A lone tryptophan lies among the strands of this binding site, in the polymerase nucleotidyl transferase domain-containing protein from Desulfuromonadales. The binder is a nanobody. All structures and binding effects described here are computed, and none has been measured.

Target: MPLSAGDRALALELKERLAGLGELVEFRVFGPRLRGDEARDMDVWAVFATVDGTLQMQVDAACIAVGFENGVTLCPLISSQNEASSPDAPPIVQKIRSEGVQI

Starting nanobody: QVQLQESGGGLVQAGGSLRLSCAASERTDSIKAMGWFRQGPGKEREFAAAINWSGGSTYYADSVKGRFTISRDNDKNTVYLQMNSLKPDDTAVYYCAAITLPITTTKFDPDYFSYWGQGTQVTVSS

Predicted complex (target, then binder):
Amino acid sequence: MPLSAGDRALALELKERLAGLGELVEFRVFGPRLRGDEARDMDVWAVFATVDGTLQMQVDAACIAVGFENGVTLCPLISSQNEASSPDAPPIVQKIRSEGVQI
Amino acid sequence: QVQLQESGGGLVQAGGSLRLSCAASERTDSIKAMGWFRQGPGKEREFAAAINWSGGSTYYADSVKGRFTISRDNDKNTVYLQMNSLKPDDTAVYYCAAITLPITTTKFDPDYFSYWGQGTQVTVSS
């Protein structure tokens, strides 16, 4: 299901913030917002070239800040490029690539 | 290929305790945390507890906080779930699971977990 214009704008704002933290190679919205539900949560998947503990904390902080400014709970799932392409990547990765909206 | 093997399930009276174990056949760099889900009769599989492999941070579902304690032995690639003050509502098949993506929230959906054990039955009699 397509994202609303407002949700797309919010996702783009978050994407721009995250791109300032590391090399962002893929960014998708997934989960309840795509199903047209009135959910307070927006789930996003952010794939960076590499991921360390500092980047994880920075992404969490950005999601809190942007979410607070917009009245939405932003729930990030973060992967490195290697983790996202790994044979042992969890089922959610396949679901996001097939059903998620690339921003 | 990681295989997870649970043990320690059984029948226990309400108020009792059980300790579950889950041994991983190997630890790979891809495993970030291990934990436990449970599925009661007629219910969906739900998160119970998890522990990060690095740093040892723990997470619990509200329904088990204060009663369950998750711990790990990194040398044996094993996690433990100490379950105290058991209630009939704790009756379920308990599944060990391993996550291969960094934990950035406390949101633990089964689709985030790459490896699963076969499950061990815990039955709490009233």

Residues are numbered sequentially along each chain, not by an antibody scheme. The nanobody engages mainly through its CDR3 loop, where all the mutations fall. The starting design is the first lead.

What does Ser114Val do to the starting design?

Result: Predicted binding is greatly reduced. The serine hydrogen-bonds to the backbone of target Asp88, whereas the valine candidate has no reliable pose. Losing a small polar group beside this loop may be the cause.

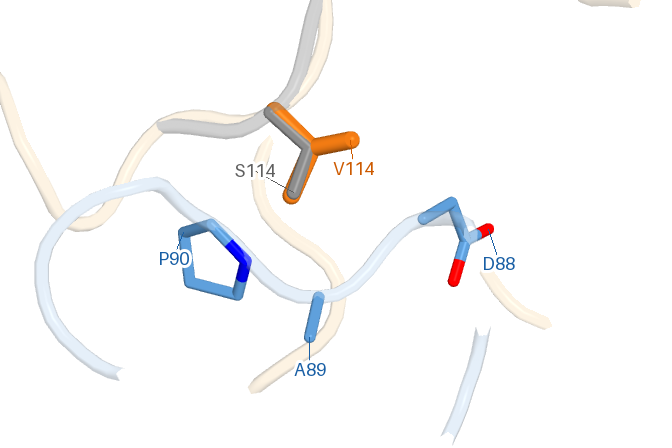
Ser114Val, laid onto the earlier pose near target Asp88, Ala89 and Pro90, with the old side chain gray, the new one orange and target residues blue. Each close-up shows one of several predicted models, with close polar atoms joined by dashes; only those that persist from model to model count as bonds in the text.

How does Pro102Tyr fare?

Result: The modelled interface improves greatly, making this the current lead. Proline packs only against target Gln56. Tyrosine keeps that contact, packs and hydrogen-bonds with Asp60, and forms a backbone hydrogen bond with Ile78, which proline, lacking an amide hydrogen, cannot donate. Binder Leu101 also reaches target Glu83. These gains apparently outweigh the lost links from binder Ser30 and Thr100 to Asp88 and from binder Lys32 to Glu83.

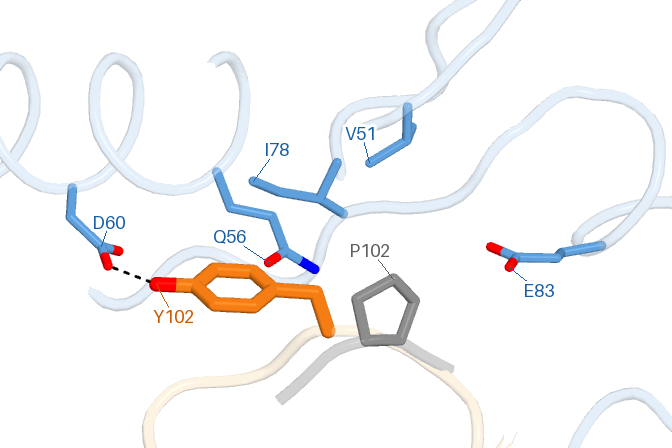
Pro102Tyr near target Gln56, Asp60 and Ile78.

What follows when Tyr112Phe removes a hydroxyl?

Result: The candidate is predicted to bind worse. Tyrosine packs against target Leu77 and Ile92, but phenylalanine keeps only Ile92, and binder Leu101 loses Glu83. The shorter side chain may fill this space less well.

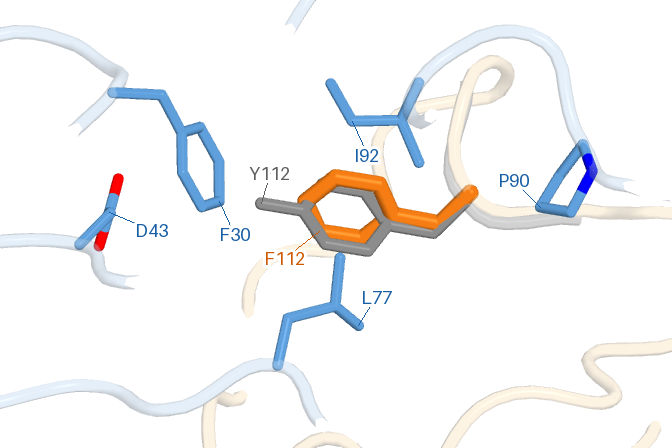
Tyr112Phe near target Leu77 and Ile92.

What is the effect of Thr104His?

Result: Predicted binding is essentially unchanged, and threonine stays. Both residues rest against target Pro76, so the imidazole ring seems to add nothing useful.

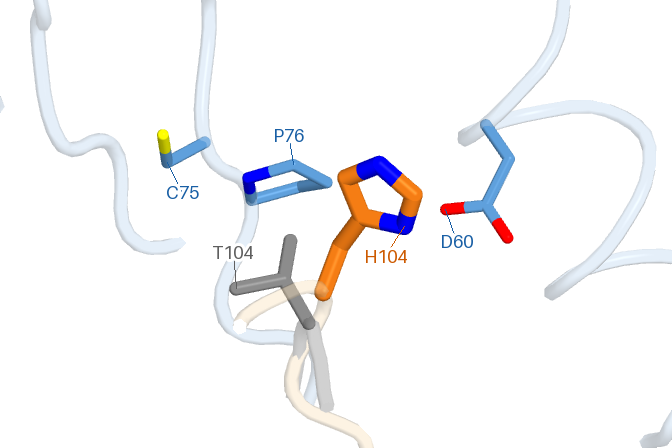
Thr104His near target Cys75 and Pro76.

What happens when Ile103Ala shortens a side chain?

Result: This is expected to enhance affinity, and alanine joins the current lead. Isoleucine packs against target Leu77, while alanine only grazes Pro76 and Leu77. The contacts do not explain the gain, though a smaller residue might let the loop settle more easily.

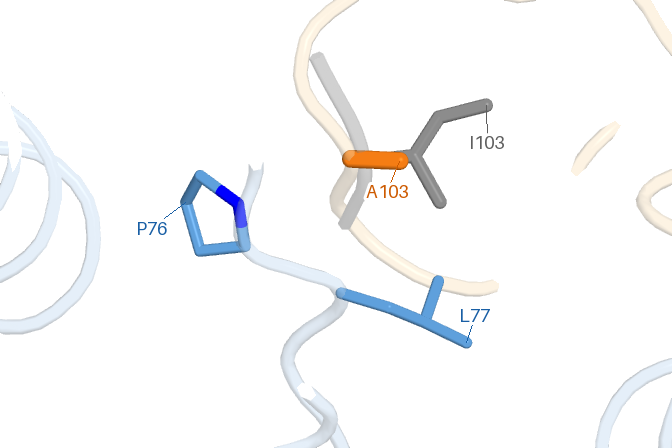
Ile103Ala near target Pro76 and Leu77.

How do Leu101Asn and Tyr115Leu behave together?

Result: The modelled interface deteriorates sharply. Leu101 touches target Leu77, Glu83 and Pro90, of which asparagine retains only Pro90. Tyr115 packs and hydrogen-bonds with target Asp88, while leucine finds no lasting contact. Binder Tyr102 also trades Asp60 for Val51 and Asp52. Either mutation could be responsible.

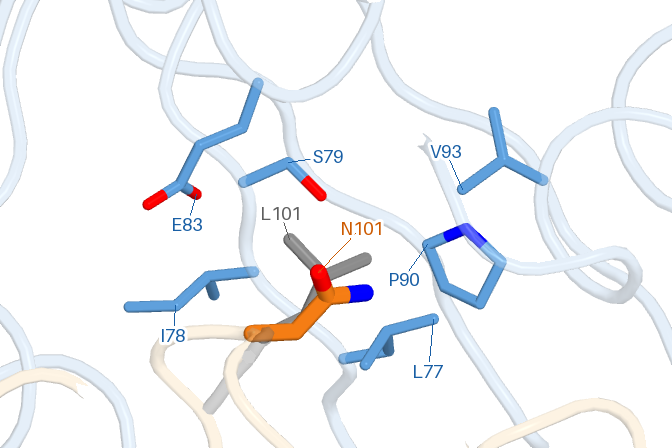
Leu101Asn near target Leu77, Glu83 and Pro90.

What about Phe113Leu combined with Tyr115Phe?

Result: The pair is predicted to bind much worse. Both residues at 113 only brush target Pro90 and Pro91. Phe115 still packs against target Asp88 but has no hydroxyl to bond with it. That loss is suggestive, but this candidate cannot separate the two mutations.

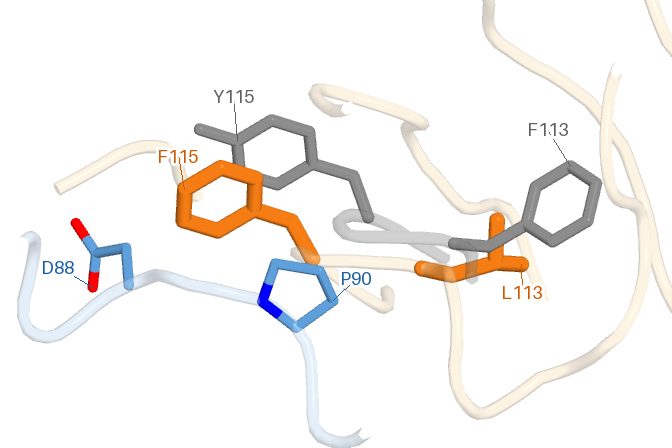
Tyr115Phe and Phe113Leu near target Asp88 and Pro90.

Where does Thr104Tyr take the current lead?

Result: It is expected to reduce affinity. Threonine here makes only glancing contact with target Asp60, Cys75 and Pro76. Tyrosine packs against Pro76 and forms a backbone hydrogen bond with it, but binder Tyr102 loses Asp60 while gaining Val51. A ring larger than histidine's may disturb the neighbouring contacts.

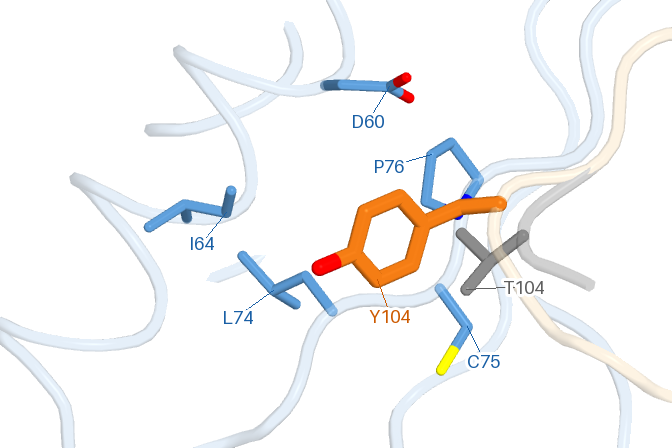
Thr104Tyr near target Asp60, Cys75 and Pro76.

What comes of introducing a charge with Tyr112Arg?

Result: Predicted binding falls steeply. Arginine keeps tyrosine's contact with target Leu77, gives up Ile92, forms a salt bridge with Asp43 and hydrogen-bonds to the backbone of Cys75 and Pro76. However, the pose shifts, binder Leu101 loses Glu83 and Pro90, and binder Tyr102 loses its bond to Asp60. The new polar links seem to come at the expense of the wider fit.

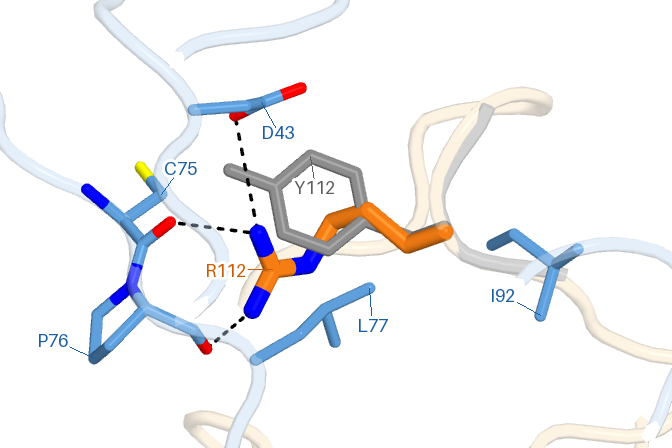
Tyr112Arg near target Asp43, Cys75, Pro76 and Leu77, with the old binder laid onto the new pose.

What does Phe113Leu do on its own?

Result: The candidate is predicted to bind far worse. Either side chain merely skims target Pro90 and Pro91, so the contacts offer no explanation. Phenylalanine may support the shape of CDR3. This mutation alone could account for the earlier result with Tyr115Phe, leaving the value of that hydroxyl unresolved.

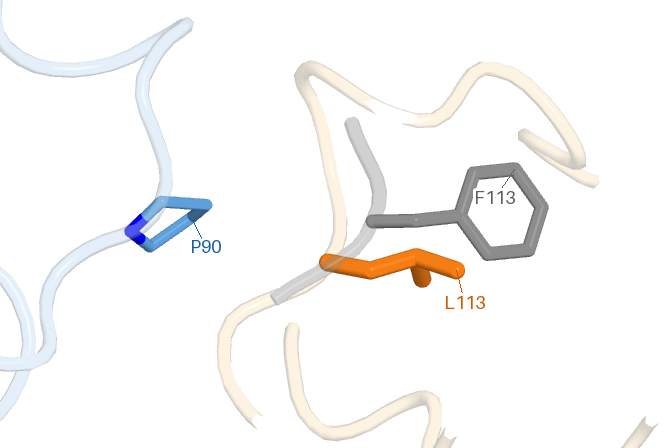
Phe113Leu near target Pro90.

How does Tyr102Thr compare with the current lead?

Result: The modelled interface deteriorates markedly. Threonine hydrogen-bonds to target Glu83 but gives up tyrosine's packing against Gln56, Asp60 and Ile78, along with the hydrogen bonds to the last two. As with proline, a small residue seems unable to span this surface.

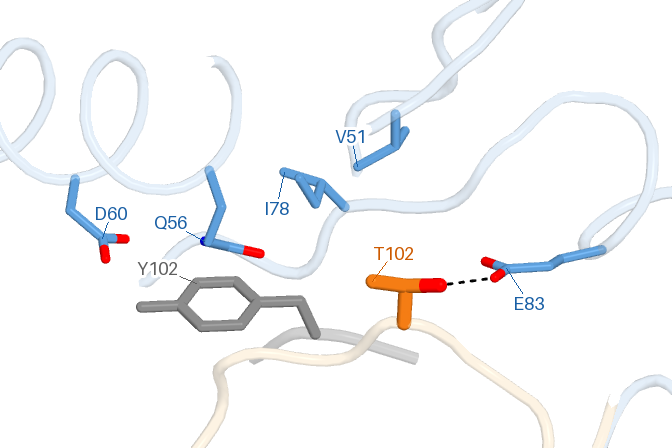
Tyr102Thr near target Gln56, Asp60, Ile78 and Glu83.

What happens with Leu101Tyr and Phe113Glu?

Result: A large reduction in affinity is expected. Leu101 lies against target Leu77, Glu83 and Pro90, and Phe113 at the fringe of Pro90 and Pro91, but the double mutant cannot be placed with confidence. Given the sensitivity of position 113, the tyrosine cannot be judged separately.

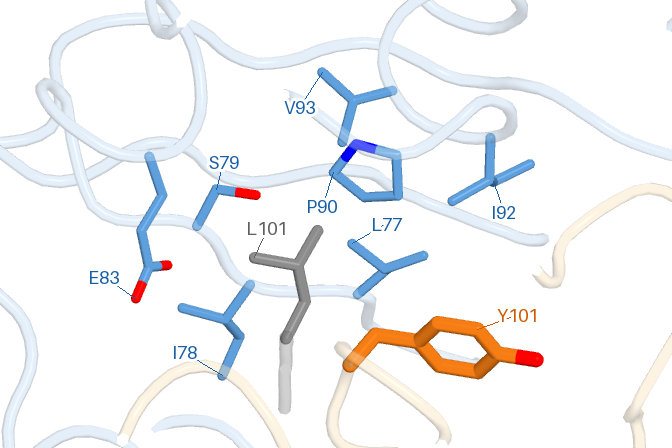
Leu101Tyr near target Leu77, Glu83 and Pro90.

What does one extra methylene do in Asp111Glu?

Result: Predicted binding is strongly reduced. Aspartate packs against target Pro91, Ile92 and Lys95, with a backbone hydrogen bond to Ile92 and a salt bridge to Lys95. Glutamate preserves both polar links but packs only against Ile92. Charge alone appears insufficient, and length may matter too.

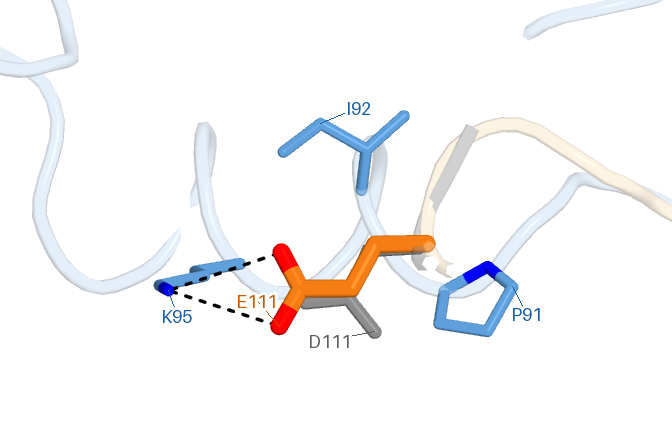
Asp111Glu near target Pro91, Ile92 and Lys95.

And what of the hydrophobic alternative, Asp111Ile?

Result: It too is predicted to bind much worse. Isoleucine retains the packing against target Pro91 and Ile92 and the backbone bond, but loses Lys95 entirely. Together, the two substitutions suggest a need for both short reach and negative charge.

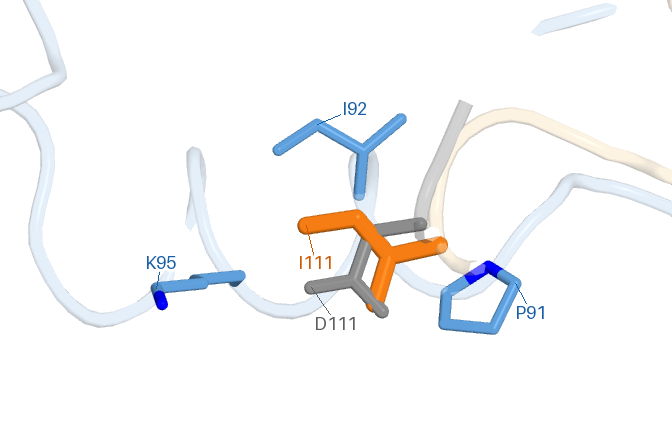
Asp111Ile near target Pro91, Ile92 and Lys95.

How does the nanobody respond to Tyr112Leu?

Result: The modelled interface deteriorates. Leucine touches target Leu77 and Ile92 just as tyrosine does, while binder Tyr102 exchanges Asp60 for Val51, Asp52 and the Gly53 backbone. The local contacts do not account for the decline, although leucine, like phenylalanine, is smaller than tyrosine.

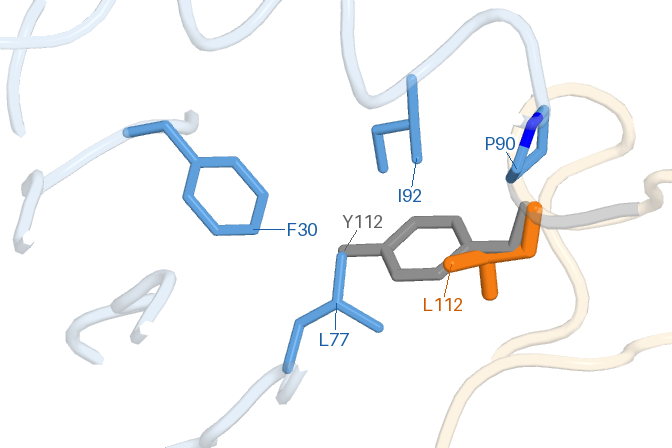
Tyr112Leu near target Leu77 and Ile92.

What do Leu101Asn and Ser114Gln do as a pair?

Result: They are expected to reduce affinity greatly. Asparagine replaces leucine's packing against target Leu77, Glu83 and Pro90 with a hydrogen bond to Ser79. Glutamine keeps serine's Pro90 contact and adds packing and a hydrogen bond at Asp88, but binder Tyr115 loses Asp88 and binder Tyr102 loses its bond to Asp60. Lost hydrophobic packing is a plausible cause, though neither mutation is isolated.

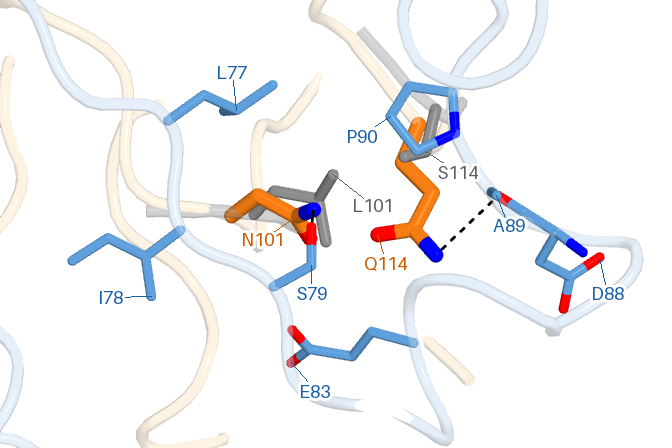
Leu101Asn and Ser114Gln near target Leu77, Ser79, Asp88 and Pro90.

What is the outcome of Leu101Phe with Tyr112Trp?

Result: Predicted binding is improved, and both mutations enter the current lead. Phenylalanine keeps leucine's three partners and adds target Trp45, Ile78, Ser79, Ala89 and Val93. Tryptophan keeps Leu77 and exchanges Ile92 for Phe30, Asp43, Cys75 and Pro76. Binder Ser30 and Lys32 regain their links to Asp88 and Glu83, although Tyr102 loses Asp60 and Asp111 loses Pro91. The larger rings probably fill the site more completely, but the credit cannot be divided.

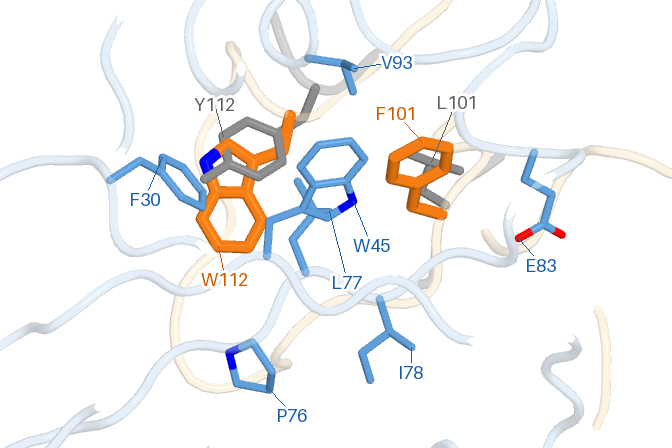
Leu101Phe and Tyr112Trp near target Phe30, Trp45, Leu77 and Val93.

This candidate is the best overall. It carries Leu101Phe, Pro102Tyr, Ile103Ala and Tyr112Trp, has a confidently modelled interface, and is predicted to bind far better than the starting design.

Final nanobody: QVQLQESGGGLVQAGGSLRLSCAASERTDSIKAMGWFRQGPGKEREFAAAINWSGGSTYYADSVKGRFTISRDNDKNTVYLQMNSLKPDDTAVYYCAAITFYATTTKFDPDWFSYWGQGTQVTVSS

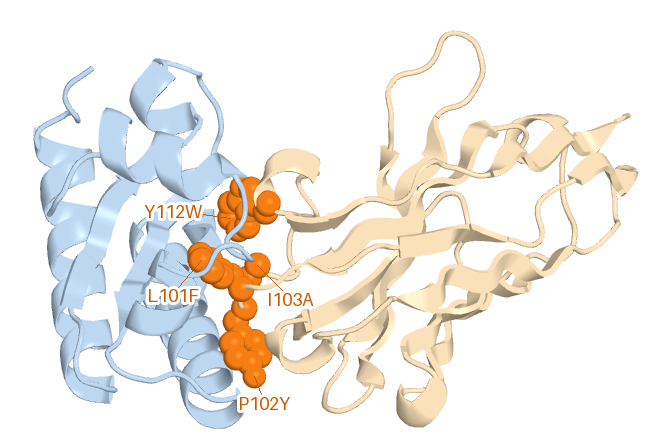
The final complex, with the target pale blue, the binder pale orange and the side chains that differ from the start as orange spheres.

For this target, the predictions favor large aromatic side chains around its strands. Binder Phe101 reaches target Trp45 and Leu77, and binder Trp112 covers Phe30 and Cys75 to Leu77, though these two are supported only as a pair. Binder Tyr102 lies against target Val51, Asp52 and Gln56 and pairs with the Ile78 backbone. Alanine is preferred to isoleucine at binder position 103, and threonine suffices at 104.

Polar contacts surround this core. Binder Ser30, Thr100, Ser114 and Tyr115 hydrogen-bond to target Asp88, while binder Lys32 pairs with Glu83 and Lys107 with Asp41 and Asp43. The predictions also favor keeping binder Asp111 and Phe113, even though neither is a prominent contact in the final model. They argue against valine at 114, small residues at 102, tyrosine at 104, smaller or positively charged residues at 112 and, less certainly, asparagine at 101.